Q: The target is a DUF4248 domain-containing protein from Myroides.

Target sequence: MIIYAIDVVELTGRSYKTALRILNEVRVFYAKPPRAFVSYREFAMYMGLDENEVLEFINGGKSEKK

Starting minibinder: SLIEFGKKLAEAEKEKKELVKELKEIEKKVENPFDKEVIREMIELIEPGPGSPNFDERLERILAKFPNLSKDVRRKLASIMDKFMFIVMELQ

Structure prediction before any mutation:
Amino acid sequence: MIIYAIDVVELTGRSYKTALRILNEVRVFYAKPPRAFVSYREFAMYMGLDENEVLEFINGGKSEKK
Amino acid sequence: SLIEFGKKLAEAEKEKKELVKELKEIEKKVENPFDKEVIREMIELIEPGPGSPNFDERLERILAKFPNLSKDVRRKLASIMDKFMFIVMELQ
């Protein structure tokens, strides 16, 4: 599953610019091209987060209308 | 060089037009009025580009609406927004 900058904003509470920078840091760390898709696993590993918790947040932590 | 910078500007303009075309195609298929409005706001942000007045404020207003988008629409718009911001950052 691909993670986008808005997912990082919601996960971390950081600004959108910071989220873009973090994803660029992940690309550099894994020697990816500048515009490569970043997986949730790559992001979680780079940030020291649990992969399953990141995945669940992206899939189920988004606002459900209630 | 000026030649390479001009080439970057032309490619950025071409990429912007493709993103706007993609947004317009998504807008046609979407029925939810809120989703349609966010798509339209993104078109209005991208077409004039990052030098337009209040760009940062308008960008943040659009992003604040993302949690309320339909799930499928949100994923598509998030991808397009990241692509647009790559263009913006390359020109800085």
């Amino acid at each position: 599953m691909i993670i986008y900058a808005i997912d990082v904003v919601e996960l971390t509470g950081r600004s959108y610019k910071t989220a873009l920078r973090i994803l660029n840091e992940v690309r550099v760390f894994y020697a990816k091209p500048p515009r490569a898709f970043v997986s949730y696993r790559e992001f979680a590993m780079y940030m020291g987060l649990d992969e399953n918790e990141v995945l669940e947040f992206i899939n189920g932590g988004k606002s459900e209308k209630k | 060089s000026l030649i390479e910078f001009g080439k970057k500007l032309a490619e950025a303009e071409k990429e912007k037009k493709e993103l706007v075309k993609e947004l317009k195609e998504i807008e046609k298929k979407v029925e939810n009025p809120f989703d349609k409005e966010v798509i339209r706001e993104m078109i209005e942000l991208i077409e004039p580009g990052p030098g337009s007045p209040n760009f940062d404020e308008r960008l943040e207003r659009i992003l604040a609406k993302f949690p309320n988008l339909s799930k499928d629409v949100r994923r598509k718009l998030a991808s397009i927004m990241d692509k647009f911001m790559f263009i913006v950052m390359e020109l800085q």

A: Every structure and outcome here, whether gain, loss or no change, is computed rather than measured.

Q: What does the first step, M81A, do?

A: The calculation is indifferent, so the parent sequence stays. Binder Met81 rests against target Tyr16, which alanine only grazes. Binder Asp82 gains contact with target Ala5, perhaps compensating.

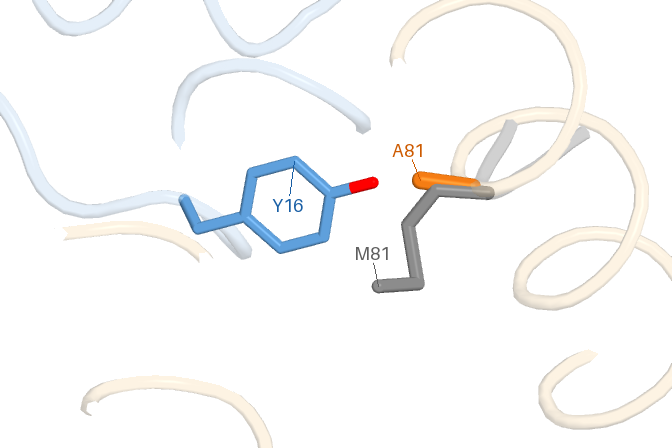
M81A beside target Tyr16, with the old side chain gray, the new one orange and the target blue. Throughout, dashed lines are the polar contacts of just the one model drawn; the text counts only contacts that most of the models share.

Q: And E60F?

A: It is disfavored and dropped. Glu60, on binder helix 3, skims target Tyr16, while phenylalanine finds no lasting contact, possibly leaving a hydrophobic ring exposed.

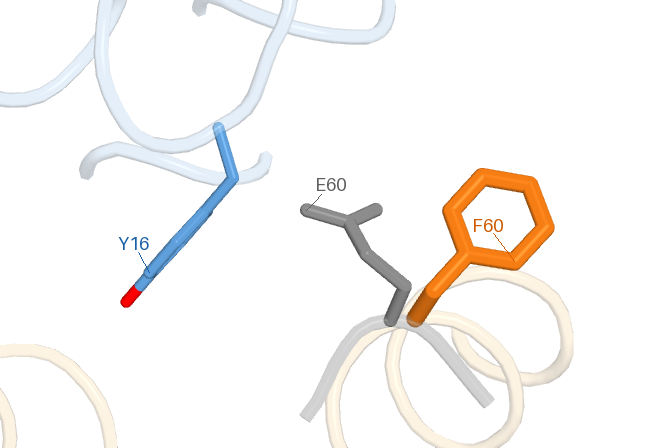
E60F with target Tyr16.

Q: How does A78L fare?

A: The modelled interface deteriorates sharply, so alanine stays. Ala78, on binder helix 4, sits against target Tyr4. With leucine, the binder cannot be placed reliably, suggesting too little room for a larger side chain.

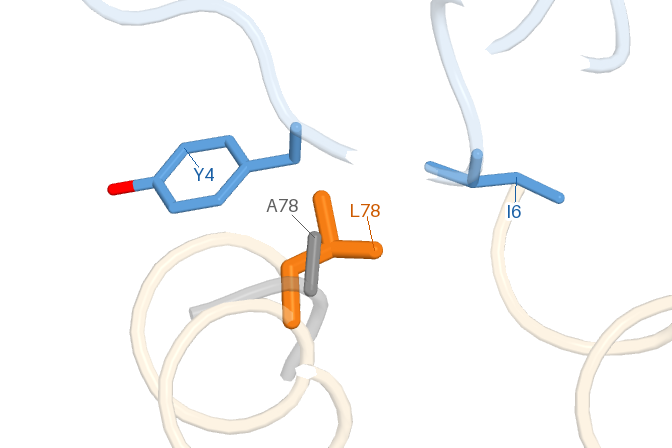
A78L with target Tyr4 and Ile6.

Q: What about K83Q?

A: The calculation favors it, and it enters the parent sequence. Neither lysine nor glutamine at this helix 4 position touches the target consistently, so contacts do not explain the gain.

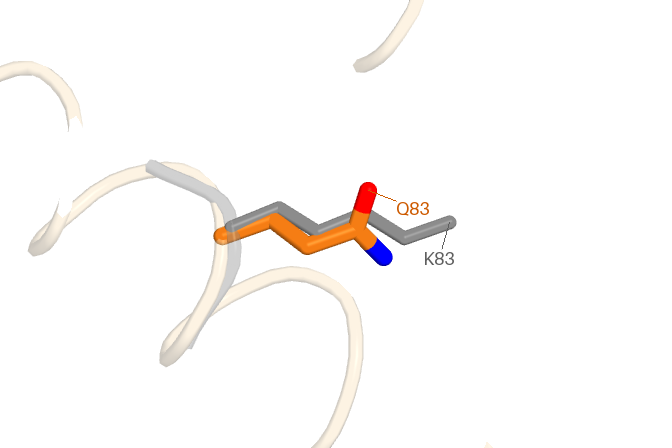
K83Q, with no target residue close enough to draw.

Q: What follows from F86L?

A: The modelled interface improves, and the mutation is kept. Binder Phe86 lies against target Arg27 and Arg35, whereas leucine contacts target Leu20 and Arg35, plausibly a better hydrophobic match. Nearby, binder Asp82 trades packing against target Tyr4 for Leu20 and adds a backbone hydrogen bond with Tyr16. The starting design's salt bridge from binder Asp56 to target Lys17 also reappears.

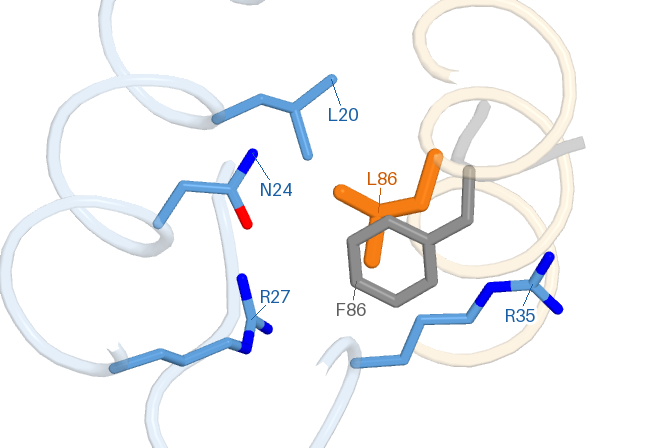
F86L with target Leu20, Asn24, Arg27 and Arg35.

Q: And S79N?

A: The effect is neutral, and it is not adopted. Serine and asparagine, both small and polar, each lean on target Tyr4 from helix 4.

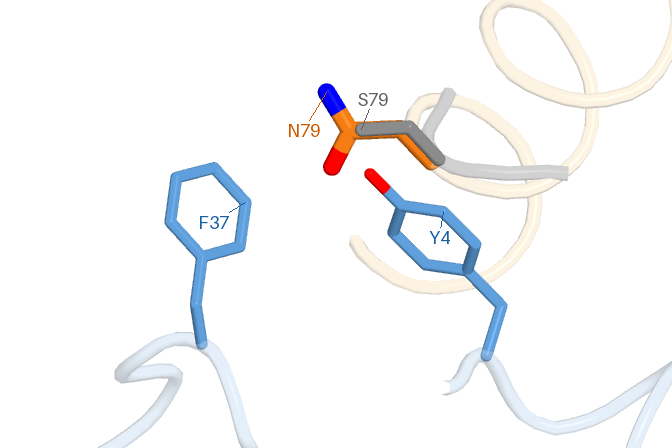
S79N with target Tyr4 and Phe37.

Q: What happens with M81F?

A: It is strongly disfavored, and methionine stays. Phenylalanine still meets target Tyr16 but loses the backbone hydrogen bond there. Binder Leu63 also leaves target Ile6, and binder Met85 leaves target Leu20. Since alanine is tolerated in the starting design, the rigid ring may be crowding the interface.

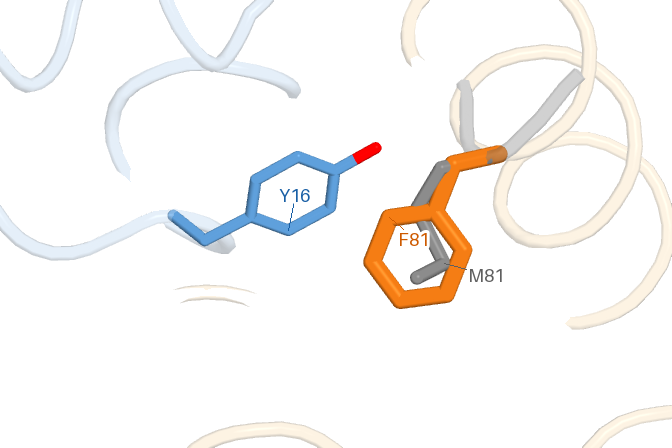
M81F with target Tyr16.

Q: How about F5Y?

A: Little changes, including the parent sequence. This helix 1 position has no stable target contact with or without the added hydroxyl.

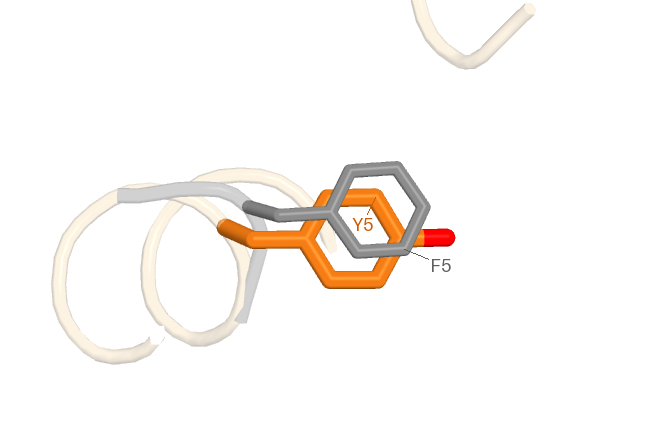
F5Y, with no target residue near enough to show.

Q: And V30T?

A: The result is level, so valine remains. In this binder loop, neither valine nor the similarly shaped but polar threonine engages the target consistently.

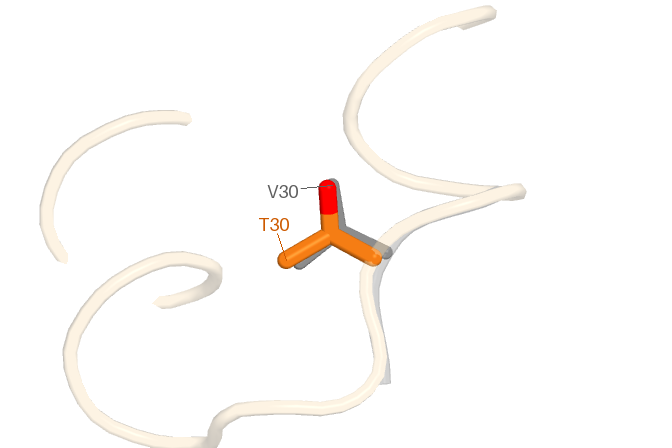
V30T, with no target residue within drawing range.

Q: What does R75E do?

A: It is neither favored nor disfavored, and is set aside. Arg75, on binder helix 4, forms a salt bridge with target Asp7, hydrogen bonds to the backbone of Ile2 and lies against Tyr4. Glutamate keeps only the Tyr4 contact, so those polar links appear dispensable.

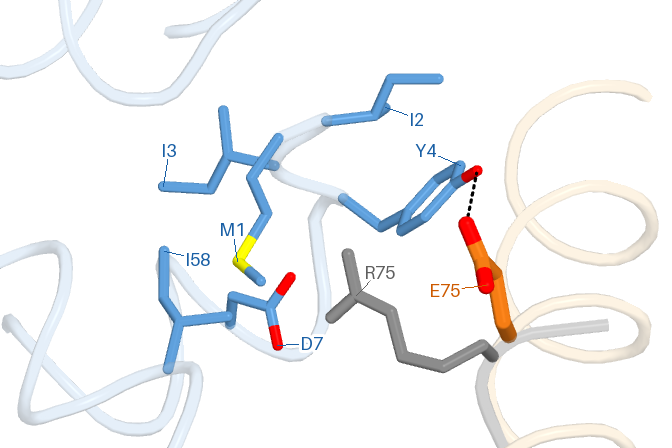
R75E with target residues including Ile2, Tyr4 and Asp7.

Q: What comes of L63A+R75M+E90Q?

A: The modelled interface deteriorates greatly, and none is kept. Binder Ala63 holds target Tyr16 but loses Ile6. Binder Met75 gives up arginine's polar links and only brushes target Tyr4, while binder Gln90 makes a hydrogen bond to target Arg35 in place of a salt bridge. Binder Asp82 and Leu86 also part from target Leu20. New helix 3 contacts with target Ser15 and Tyr16 apparently cannot compensate, and no single mutation can be blamed.

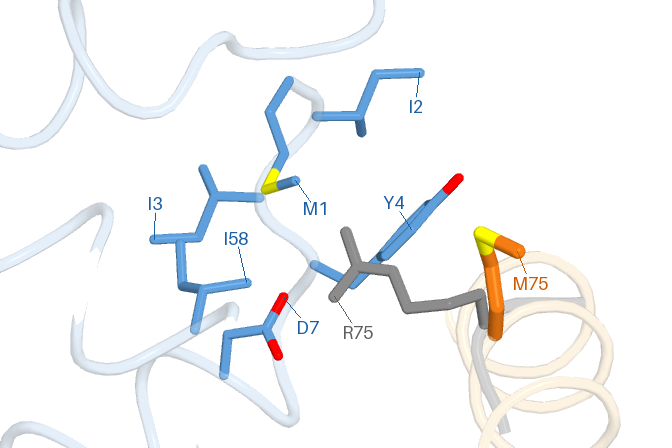
R75M with target residues including Ile2, Tyr4 and Asp7.

Q: And M85L?

A: The calculation strongly disfavors it, so binder Met85 stays. Both side chains reach target Tyr16 and Leu20 from helix 4, but other links disappear: binder Asp56 to target Lys17, binder Leu63 to target Ile6, and binder Asp82's backbone hydrogen bond with target Tyr16. Branched leucine may shift the fit where flexible methionine adapts.

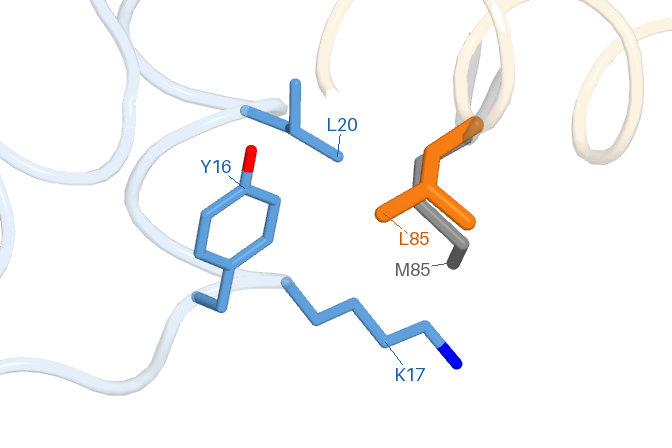
M85L with target Tyr16, Lys17 and Leu20.

Q: How does E90I turn out?

A: It brings a large deterioration and is discarded. Glu90, late in binder helix 4, pairs with the positive charge of target Arg35, which isoleucine hardly reaches. Binder Leu86 also loses target Leu20. The salt bridge probably helps anchor this end of the helix.

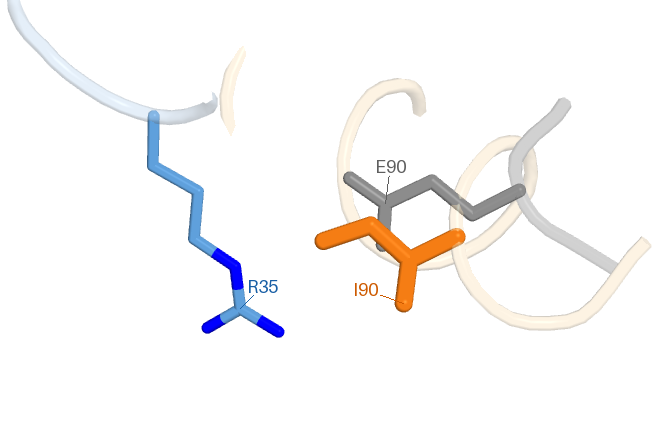
E90I with target Arg35.

Q: What about R74E+M85L+L86F?

A: The set is heavily disfavored, leaving the parent sequence unchanged. Binder Arg74 forms salt bridges with target Asp7 and Glu10, whereas glutamate puts a like charge beside Asp7. Binder Leu85 retains its partners, but Phe86 loses target Leu20. Binder Met81 and Asp82 lose contacts with target Tyr16, while binder Asp56 and Leu59 gain them. Repulsion is plausible, but M85L is very costly alone, so the share due to R74E is unknown.

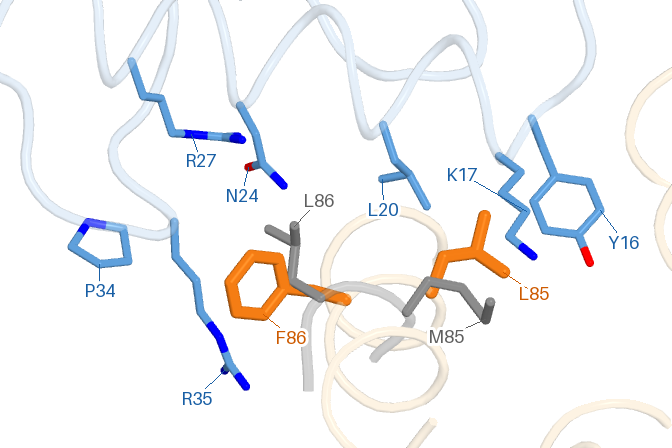
M85L+L86F with target residues including Tyr16, Leu20 and Arg35.

Q: And L63I?

A: It makes no clear difference and is not carried forward. On helix 3, isoleucine keeps target Tyr16 but loses Ile6, which binder Arg74 now touches, perhaps in compensation. Binder Met85 also slips off target Leu20.

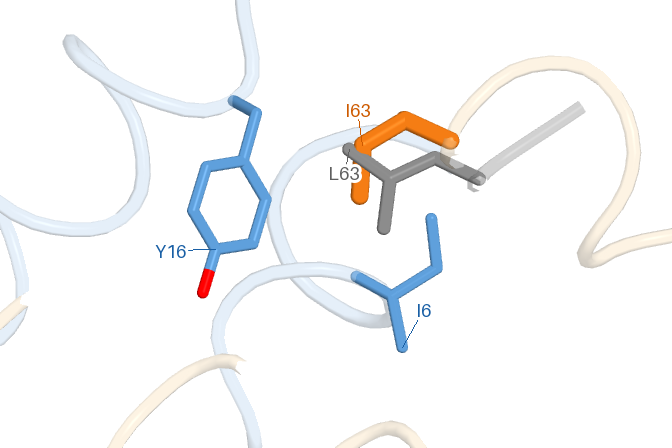
L63I with target Ile6 and Tyr16.

Q: What does R75K+D82L+I87V give?

A: The modelled interface deteriorates severely, and all are dropped. In the parent sequence, binder Asp82 hydrogen bonds to target Tyr16 and the backbone of Ala5. Binder Arg75 reaches target Ile2, Tyr4 and Asp7, and binder Ile87 grazes target Arg35. The variant has no dependable placement. Leucine's side chain cannot hydrogen bond, making D82L a likely cause, though this step does not isolate it.

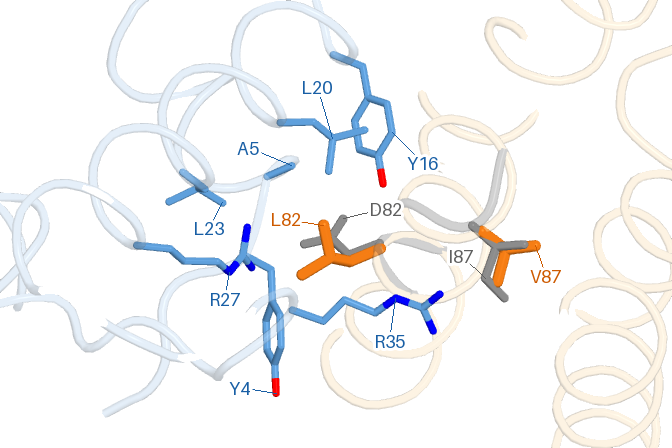
D82L+I87V laid onto the parent's pose, with target residues including Ala5, Tyr16, Leu20 and Arg35.

Q: How about F5Y+P67S+S79N?

A: This combination is favored and becomes the parent sequence. Binder Tyr5 has no regular target contact, Ser67 on helix 3 skims target Glu10 as proline does, and binder Asn79 stays against target Tyr4. Binder Arg75 loses its hydrogen bond to target Ile2. None of this explains the gain. F5Y and S79N are each neutral alone, so either P67S or the combination may be responsible.

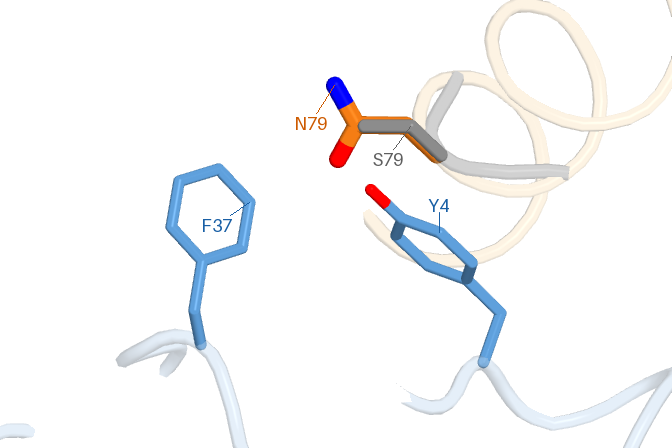
S79N with target Tyr4 and Phe37.

Q: And E13P+P48D+I87T?

A: The calculation shows no preference, so the parent sequence stands. Binder positions 13, in helix 1, and 48, in a loop, lack lasting target contacts before and after. Binder Thr87 gains a hydrogen bond to target Arg35, as does binder Gln83 through a backbone interaction. Binder Lys71 and Met89 pick up target Lys62 and Lys17 respectively, while binder Met85 loses target Leu20. Extra contacts need not improve a design.

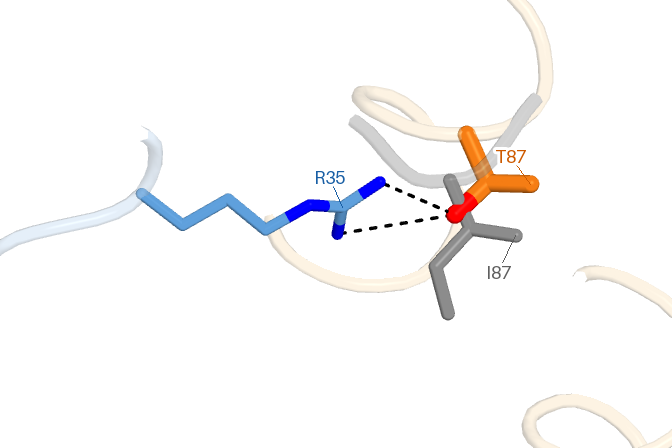
I87T with target Arg35.

Q: What happens with E13P+K16M+E47K?

A: The outcome is about the same, and the mutations are left out. These positions in helices 1 and 2 make no persistent target contact in either form, although binder Asp82 regains target Tyr4.

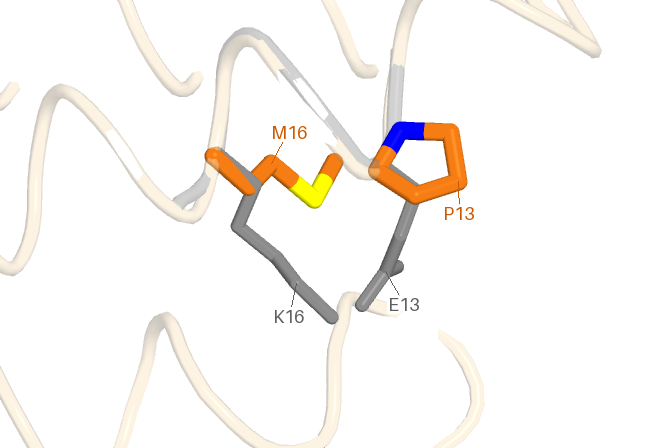
E13P+K16M, with no target residue close enough to draw.

Q: Which design comes out best overall?

A: The one carrying F5Y+P67S+S79N+K83Q+F86L. It is strongly favored over the start, and its interface is predicted with confidence.

Final sequence: SLIEYGKKLAEAEKEKKELVKELKEIEKKVENPFDKEVIREMIELIEPGPGSPNFDERLERILAKFSNLSKDVRRKLANIMDQFMLIVMELQ

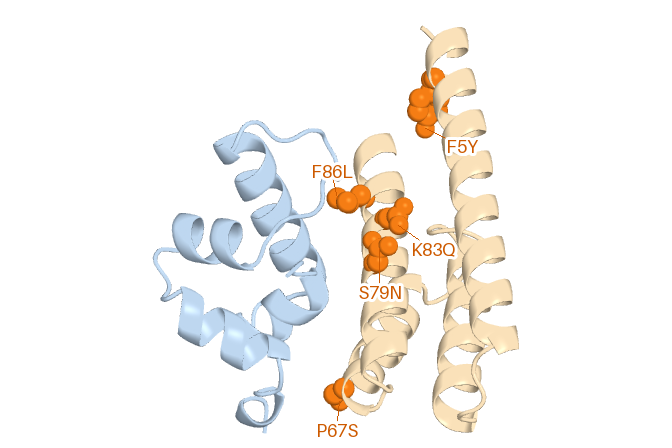
The final complex, with the target pale blue, the binder pale orange and side chains that differ from the start as orange spheres.

Q: What does this target want from a binder?

A: The predictions favor an interface carried by binder helix 4. It has small Ala78 against target Tyr4, and Asp82 hydrogen bonding to target Ala5 and Tyr16. Flexible methionines at binder positions 81, 85 and 89, with leucine at 86, cover target Tyr16 and Leu20. From helix 3, hydrophobic Leu63 and Phe66 cover target Ile6.

Around this core, the favored design pairs opposite charges: binder Glu15 and Glu90 with target Arg35, binder Asp56 with target Lys17, and binder Arg74 with target Asp7 and Glu10. Binder positions 75 and 79 appear more forgiving.

The predictions argue against leucine at binder positions 78 or 85, phenylalanine at 60 or 81, and a hydrophobic replacement for Glu90. They also caution against reversing the charge of Arg74 or making Asp82 hydrophobic, though that evidence comes only from combined mutations.